The target is an ASCH domain-containing protein from Kiloniella.

Target sequence: MAENSLRESDEKLEAFWKNCWDYIPTEDRNASFSSWFFGDSPELADDLLALVMKGQKTATCGALFDYEHDKEDPPEEGSYHILTDFAGKPRCLIQMTSVSFAAYKDVTEDFALAEGEGSYQEWQQVHEEFFTRRAEVTGNSFTADTLLVLERFKLIYPIK

Starting minibinder sequence: AWRRRLRVAFNELELEQLLAFARLRAAQLGLEVELVVAERIDADTGVPYFEVAVTTNETEEEAEERRRRAGRGSSDGSSAAALRY

Structure prediction before any mutation:
Amino acid sequence: MAENSLRESDEKLEAFWKNCWDYIPTEDRNASFSSWFFGDSPELADDLLALVMKGQKTATCGALFDYEHDKEDPPEEGSYHILTDFAGKPRCLIQMTSVSFAAYKDVTEDFALAEGEGSYQEWQQVHEEFFTRRAEVTGNSFTADTLLVLERFKLIYPIK
Amino acid sequence: AWRRRLRVAFNELELEQLLAFARLRAAQLGLEVELVVAERIDADTGVPYFEVAVTTNETEEEAEERRRRAGRGSSDGSSAAALRY
Repeated sequence: MAENSLRESDEKLEAFWKNCWDYIPTEDRNASFSSWFFGDSPELADDLLALVMKGQKTATCGALFDYEHDKEDPPEEGSYHILTDFAGKPRCLIQMTSVSFAAYKDVTEDFALAEGEGSYQEWQQVHEEFFTRRAEVTGNSFTADTLLVLERFKLIYPIK
Repeated sequence: AWRRRLRVAFNELELEQLLAFARLRAAQLGLEVELVVAERIDADTGVPYFEVAVTTNETEEEAEERRRRAGRGSSDGSSAAALRY
């Protein structure tokens, strides 16, 4: 049951990736890709994805302690990512144009505005709430000094 | 074959966190790691920063395959899915 569900999900992702081939360099068609959704709830995942698909959200971030907890690497510049809704349906392809690290307190207004959530103060409020929840779930502490992984990207498909 | 990545830190506390993370990840993966730190000054702003070269004894293909499995293979999905806002 679970193995078949993972195989069907992989097949949908591979089909979506192949549909994107006309929009990437030929040599990149053999590149790997990652797949994920935003946030920790259906509403957050779908709302943030919509901002990407409108062209309003061109950046995202996560806490380094989540990468440590999940034993994951931050992405590399140039890497390809299929974004899904909360249900896991592939919806768009992005490519990372920048990957950097900064303490929460050092995130610039320019980056915060690129996340597409309105003011810097609104960005701070929702990110403090999110990272506090993540800290609780992972047994970590979120502070002004917490290192974040800052990612900028461009939307490859669908075309705007 | 050795895989190299560049990272930036703007102060010693960020640098310490980056170095600690790189060592932890290499240990978790059973990899050797070389860390080279260079002090730089941003030409546009005059702000000093650290450039960190992280080099591990793996191929790019091995790293990509690991990321591919991580991006698809979470059995319950809940923690991996919540990395990004």

No binding measurements enter this account; every structure and every effect is a computed prediction.

The first candidate carries R84L, in the binder's C-terminal loop. R84 lies against target W36 and E151, forms a salt bridge with E151, and shares a backbone hydrogen bond with target G39. Under R84L, predicted affinity falls sharply, and the starting design remains the parent. The candidate cannot be placed reliably on the target, so the loss of the charge pair is only a plausible cause.

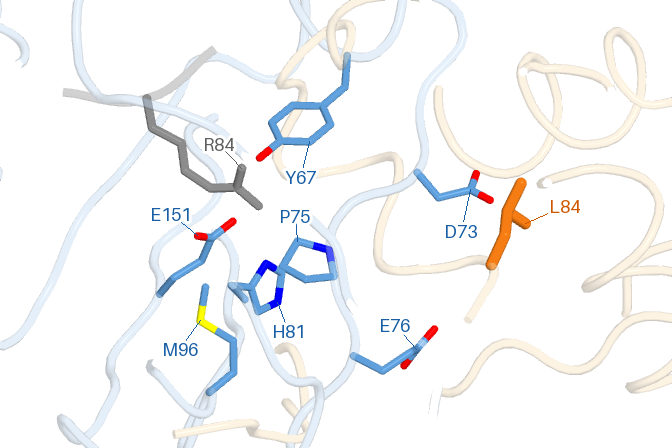
R84L laid onto the parent's pose, with the old side chain gray, the new one orange, and target residues, including Y67, M96 and E151, blue. The close-ups each come from a single predicted structure, whose polar contacts are dashed; the text counts only contacts that most of the models share.

S79G removes a side chain in the same loop that only grazes target H69, D70 and R134. If this substitution is made, predicted binding is comparable, and the parent is kept. Glycine still brushes D70, while binder E14 loses its packing against target A103. The serine appears to contribute little.

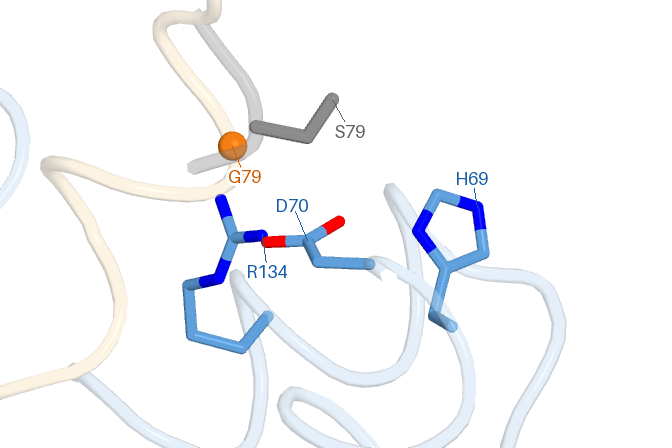
S79G beside target H69, D70 and R134.

F21D puts a carboxylate in the binder's first helix, where the phenylalanine nestles among target L64, Y67, E68 and P74. Once it is introduced, binding is expected to decrease greatly relative to the parent. D21 finds no lasting contact, the binder shifts, and packing against target F101, A102 and D145 is lost. A short, charged group is probably a poor replacement for a ring that covers nonpolar surface, especially beside the acidic E68.

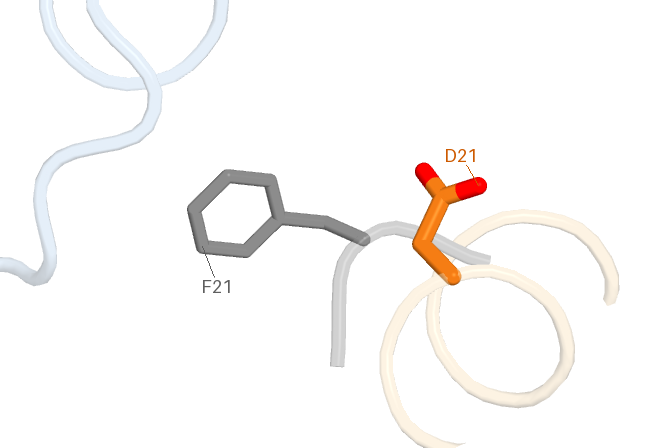
F21D, with the parent laid onto the candidate's pose.

L13A shortens a first-helix side chain that rests against target D145. The computed verdict is a greatly improved binder, and this candidate becomes the parent. A13 has no steady partner, but binder R7 now packs against target P74 and hydrogen-bonds to the backbone of P74 and P75. Binder Q17 gives up its hydrogen bond to target L147, and binder R72 its salt bridge to target E14. Removing a bulky nonpolar group from beside an aspartate may let the binder settle more favorably.

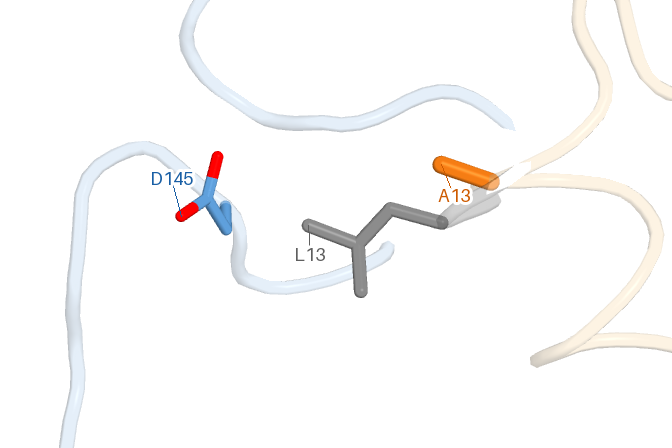
L13A beside target D145.

R84L is next made in the L13A parent, where the arginine again engages target W36, G39 and E151. Under this substitution, modelled affinity moves downward. Leucine preserves the W36 packing and the backbone bond to G39 but loses E151, and binder F10 parts from target A102. Both R84L candidates are consistent with a need for a long, positive side chain that reaches E151.

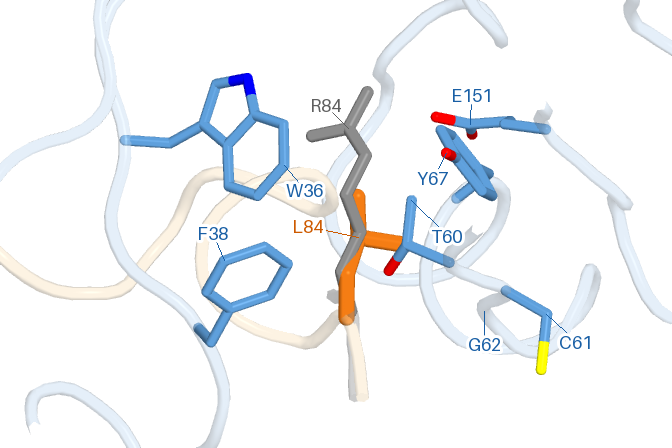
R84L among target residues including W36, F38, Y67 and E151.

Q17I changes a first-helix glutamine that hydrogen-bonds to the backbone of target D145 and leans on target L147. If it is made, binding is predicted to be poorer. Isoleucine still meets L147, but its side chain cannot form a hydrogen bond. Packing alone seems insufficient here.

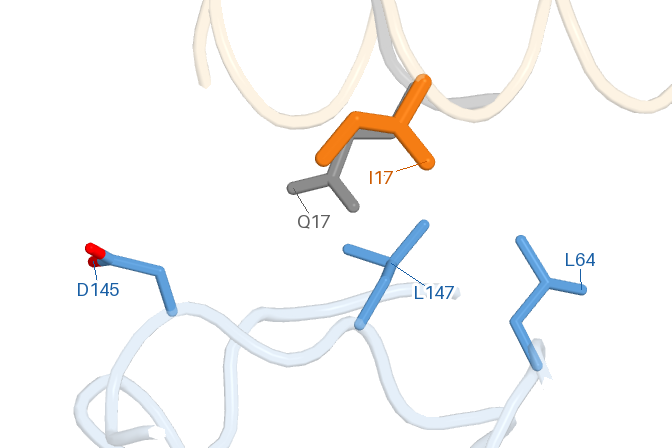
Q17I with target L64, D145 and L147.

R7I lies in the binder's first strand, where the arginine bonds to the backbone of target P74 and P75 and touches P74 and F101. With isoleucine in place, binding is expected to decrease relative to the parent. I7 retains only F101, and binder R5 and V8 lose contacts along the strand. The gains made by binder L18, E64 and R68 apparently do not make up for this loosening.

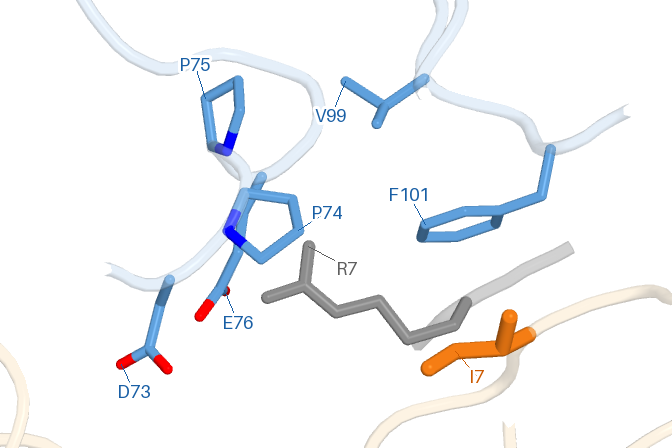
R7I with target residues including P74, P75 and F101.

R25Q neutralizes a first-helix arginine that pairs with target D73, lies along K71 and E72, and bonds to the K71 backbone. The predicted verdict is an impaired binder. Glutamine offers only a hydrogen bond to the backbone of target E72. Binder R3 switches its salt bridge from target E76 to D73, and binder E58 sits near the like-charged D73. This acidic loop probably favors a positive residue at position 25.

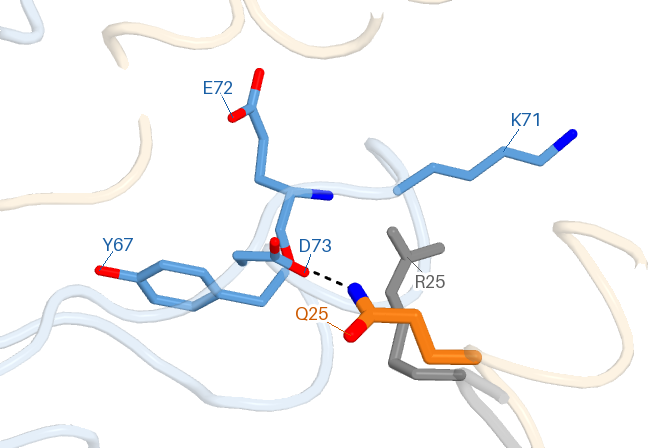
R25Q with target Y67, K71, E72 and D73.

A82Y enlarges a residue in the binder's C-terminal loop that touches target R134 and hydrogen-bonds to it through the main chain. Under A82Y, computed affinity hardly moves, and alanine is retained. Tyrosine keeps those interactions and also reaches target F37 and D40. Added contact does not necessarily bring a predicted gain.

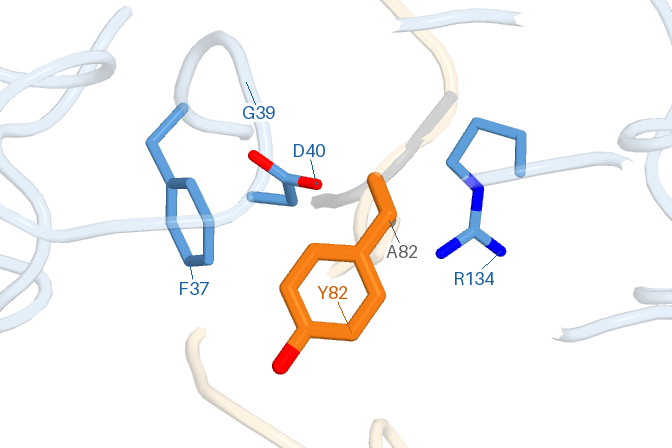
A82Y with target F37, G39, D40 and R134.

Y85R replaces the binder's last residue. The tyrosine sits among target L44, L48, E117, V126, H127 and F130 and hydrogen-bonds to E117, while its backbone bonds to target K57, T60 and C61. If Y85R is made, binding is expected to be comparable, and the parent stands. Arginine keeps the backbone bonds and much of the packing and forms a salt bridge with E117, while binder R84 gains contact with T60. Its long chain and charged tip plausibly stand in for the ring and hydroxyl.

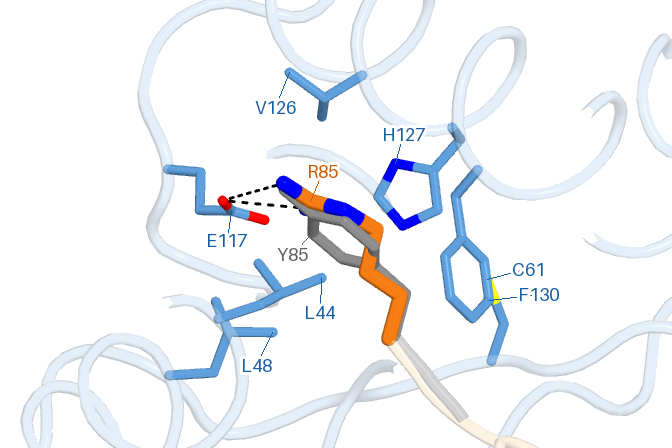
Y85R among target residues including L44, E117, H127 and F130.

Y85I puts a branched, nonpolar side chain into the pocket that the tyrosine occupies. In this candidate, binding is expected to stay level with the parent, which is kept. Isoleucine packs against target H127, F130 and F131 and preserves the backbone bonds. Binder R84 again meets target T60, though binder A82 loses its bond to target R134. An interaction with target E117 thus appears dispensable.

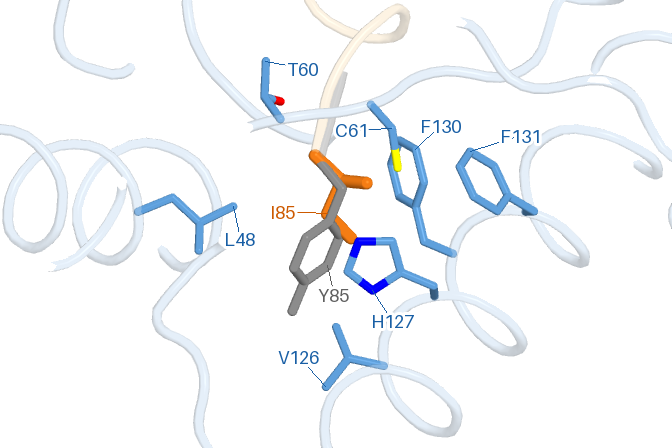
Y85I among target residues including T60, C61, H127, F130 and F131.

A80Y adds a ring to the binder's C-terminal loop, where alanine only skims target W36 and E72. The modelled verdict is an equivalent binder, and the substitution is not carried forward. Tyrosine settles against W36, a contact that seems to bring little net benefit.

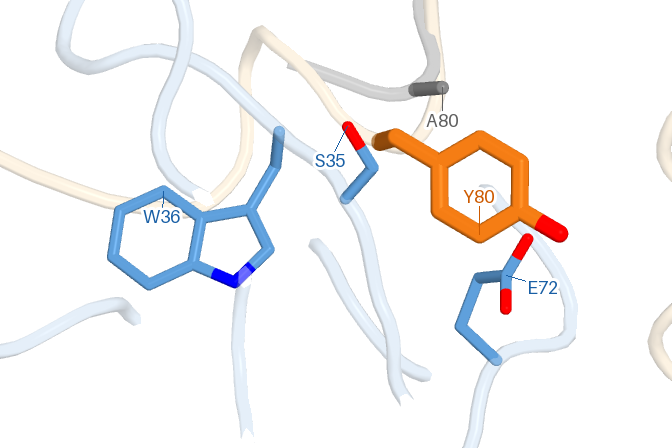
A80Y with target S35, W36 and E72.

Y85V places a still smaller side chain where the binder's terminal tyrosine reaches target L44, L48 and E117. Under Y85V, predicted affinity is essentially unchanged, and tyrosine stays. Valine touches target H127, F130 and F131, and binder R84 again gains target T60. Every residue tried here keeps the backbone bonds to target K57, T60 and C61 and the packing against H127 and F130, suggesting that these matter more than side-chain identity.

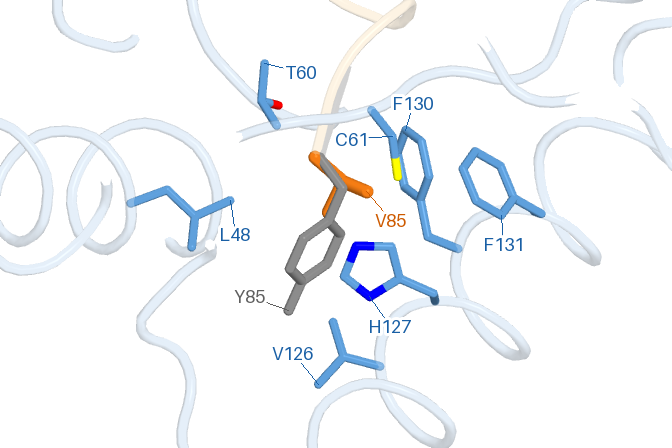
Y85V among target residues including T60, C61, H127, F130 and F131.

F10W enlarges a ring in the loop after the binder's first strand, where phenylalanine rests on target S100 and A102. If it is made, modelled binding is poorer. Tryptophan makes only glancing contact with target F101, and binder R7 loses its hold on target P74 and P75, although binder Q17, E64 and R68 gain hydrogen bonds. The larger ring may fit badly and disturb the adjoining strand.

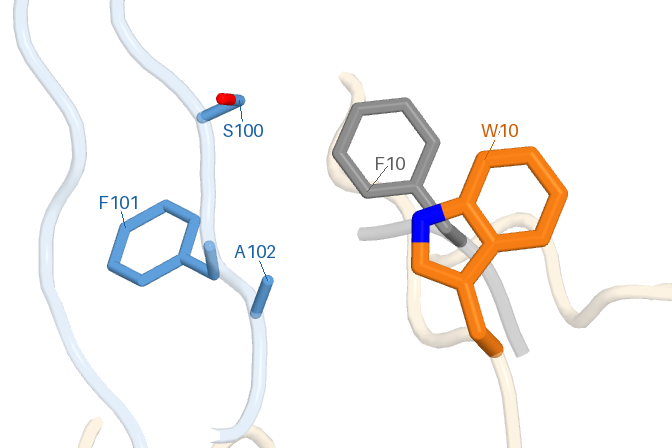
F10W with target S100, F101 and A102.

Q17F brings an aromatic ring to the first-helix position where glutamine bonds to the backbone of target D145 and touches L147. Once it is introduced, binding is expected to decrease steeply relative to the parent. No reliable bound arrangement emerges, so there are no new contacts to interpret. Like isoleucine, phenylalanine lacks the hydrogen-bonding amide, and its greater bulk may explain the larger penalty.

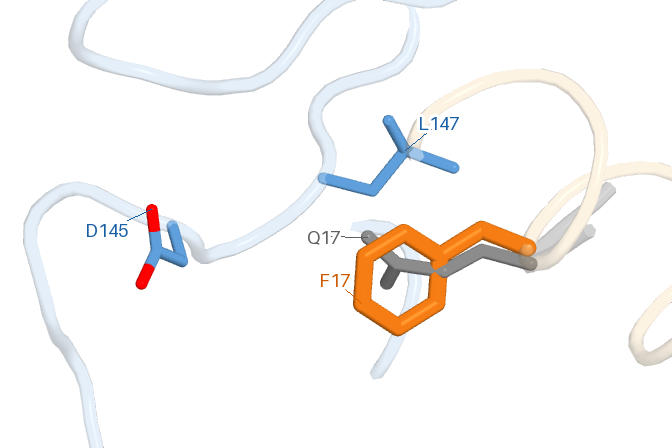
Q17F with target D145 and L147.

W2Y alters the start of the binder's first strand, where tryptophan has no persistent contact with the target. The predicted verdict is an improved binder, and this candidate becomes the parent. Tyrosine hydrogen-bonds to target E76, while binder R4 packs against E76 and bonds to the backbone of target P74 and P75. Binder R3 and R5 release E76, and binder R7 loses its bond to P74. The gain may reflect both the new hydroxyl and a rearrangement of the strand's contacts.

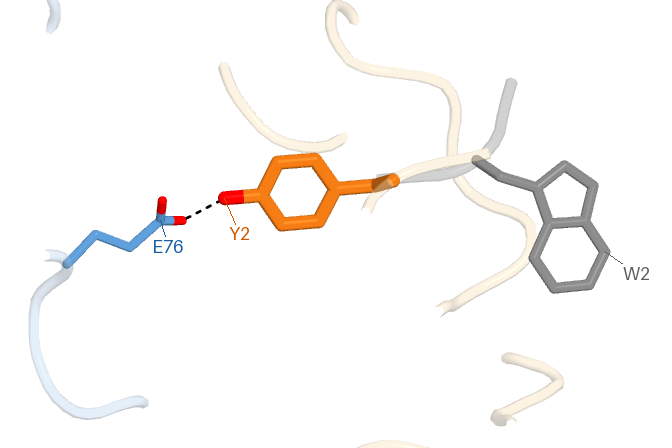
W2Y beside target E76.

The best design overall is L13A/W2Y, which is predicted to bind far better than the starting design.

Final sequence: AYRRRLRVAFNEAELEQLLAFARLRAAQLGLEVELVVAERIDADTGVPYFEVAVTTNETEEEAEERRRRAGRGSSDGSSAAALRY

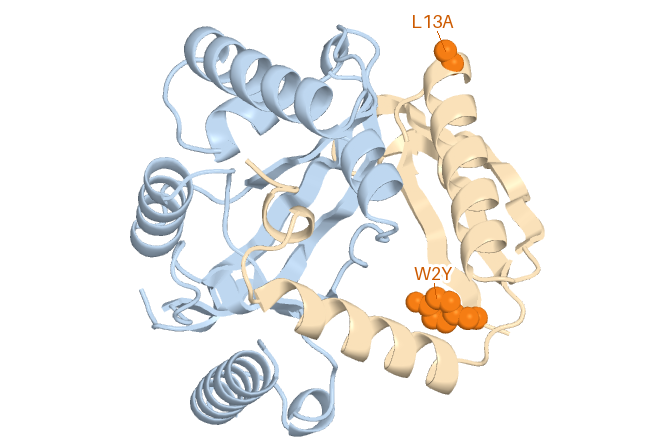
The final complex, with the target pale blue, the binder pale orange, and the side chains of L13A/W2Y as orange spheres.

For this target, the predictions favor a first helix with an aromatic F21 against target L64, Y67 and P74, a hydrogen-bonding Q17 at the backbone of target D145, a positive R25 beside target D73, and a small residue at position 13. Along the first strand and the following loop, they favor tyrosine at position 2 for target E76, an arginine within reach of the backbone of target P74 and P75 (R7 before W2Y, R4 after), and phenylalanine over tryptophan at position 10. In the C-terminal loop, they favor R84 paired with target E151 and a last residue whose backbone meets target K57, T60 and C61; tyrosine, arginine, isoleucine and valine serve about equally there.

The changes to avoid, by the same predictions, are aspartate at binder position 21, bulky nonpolar residues at 17, leucine at 13, and uncharged replacements for the arginines at 7, 25 and 84. Trimming position 79 or adding tyrosine at 80 or 82 is tolerated but brings no expected gain.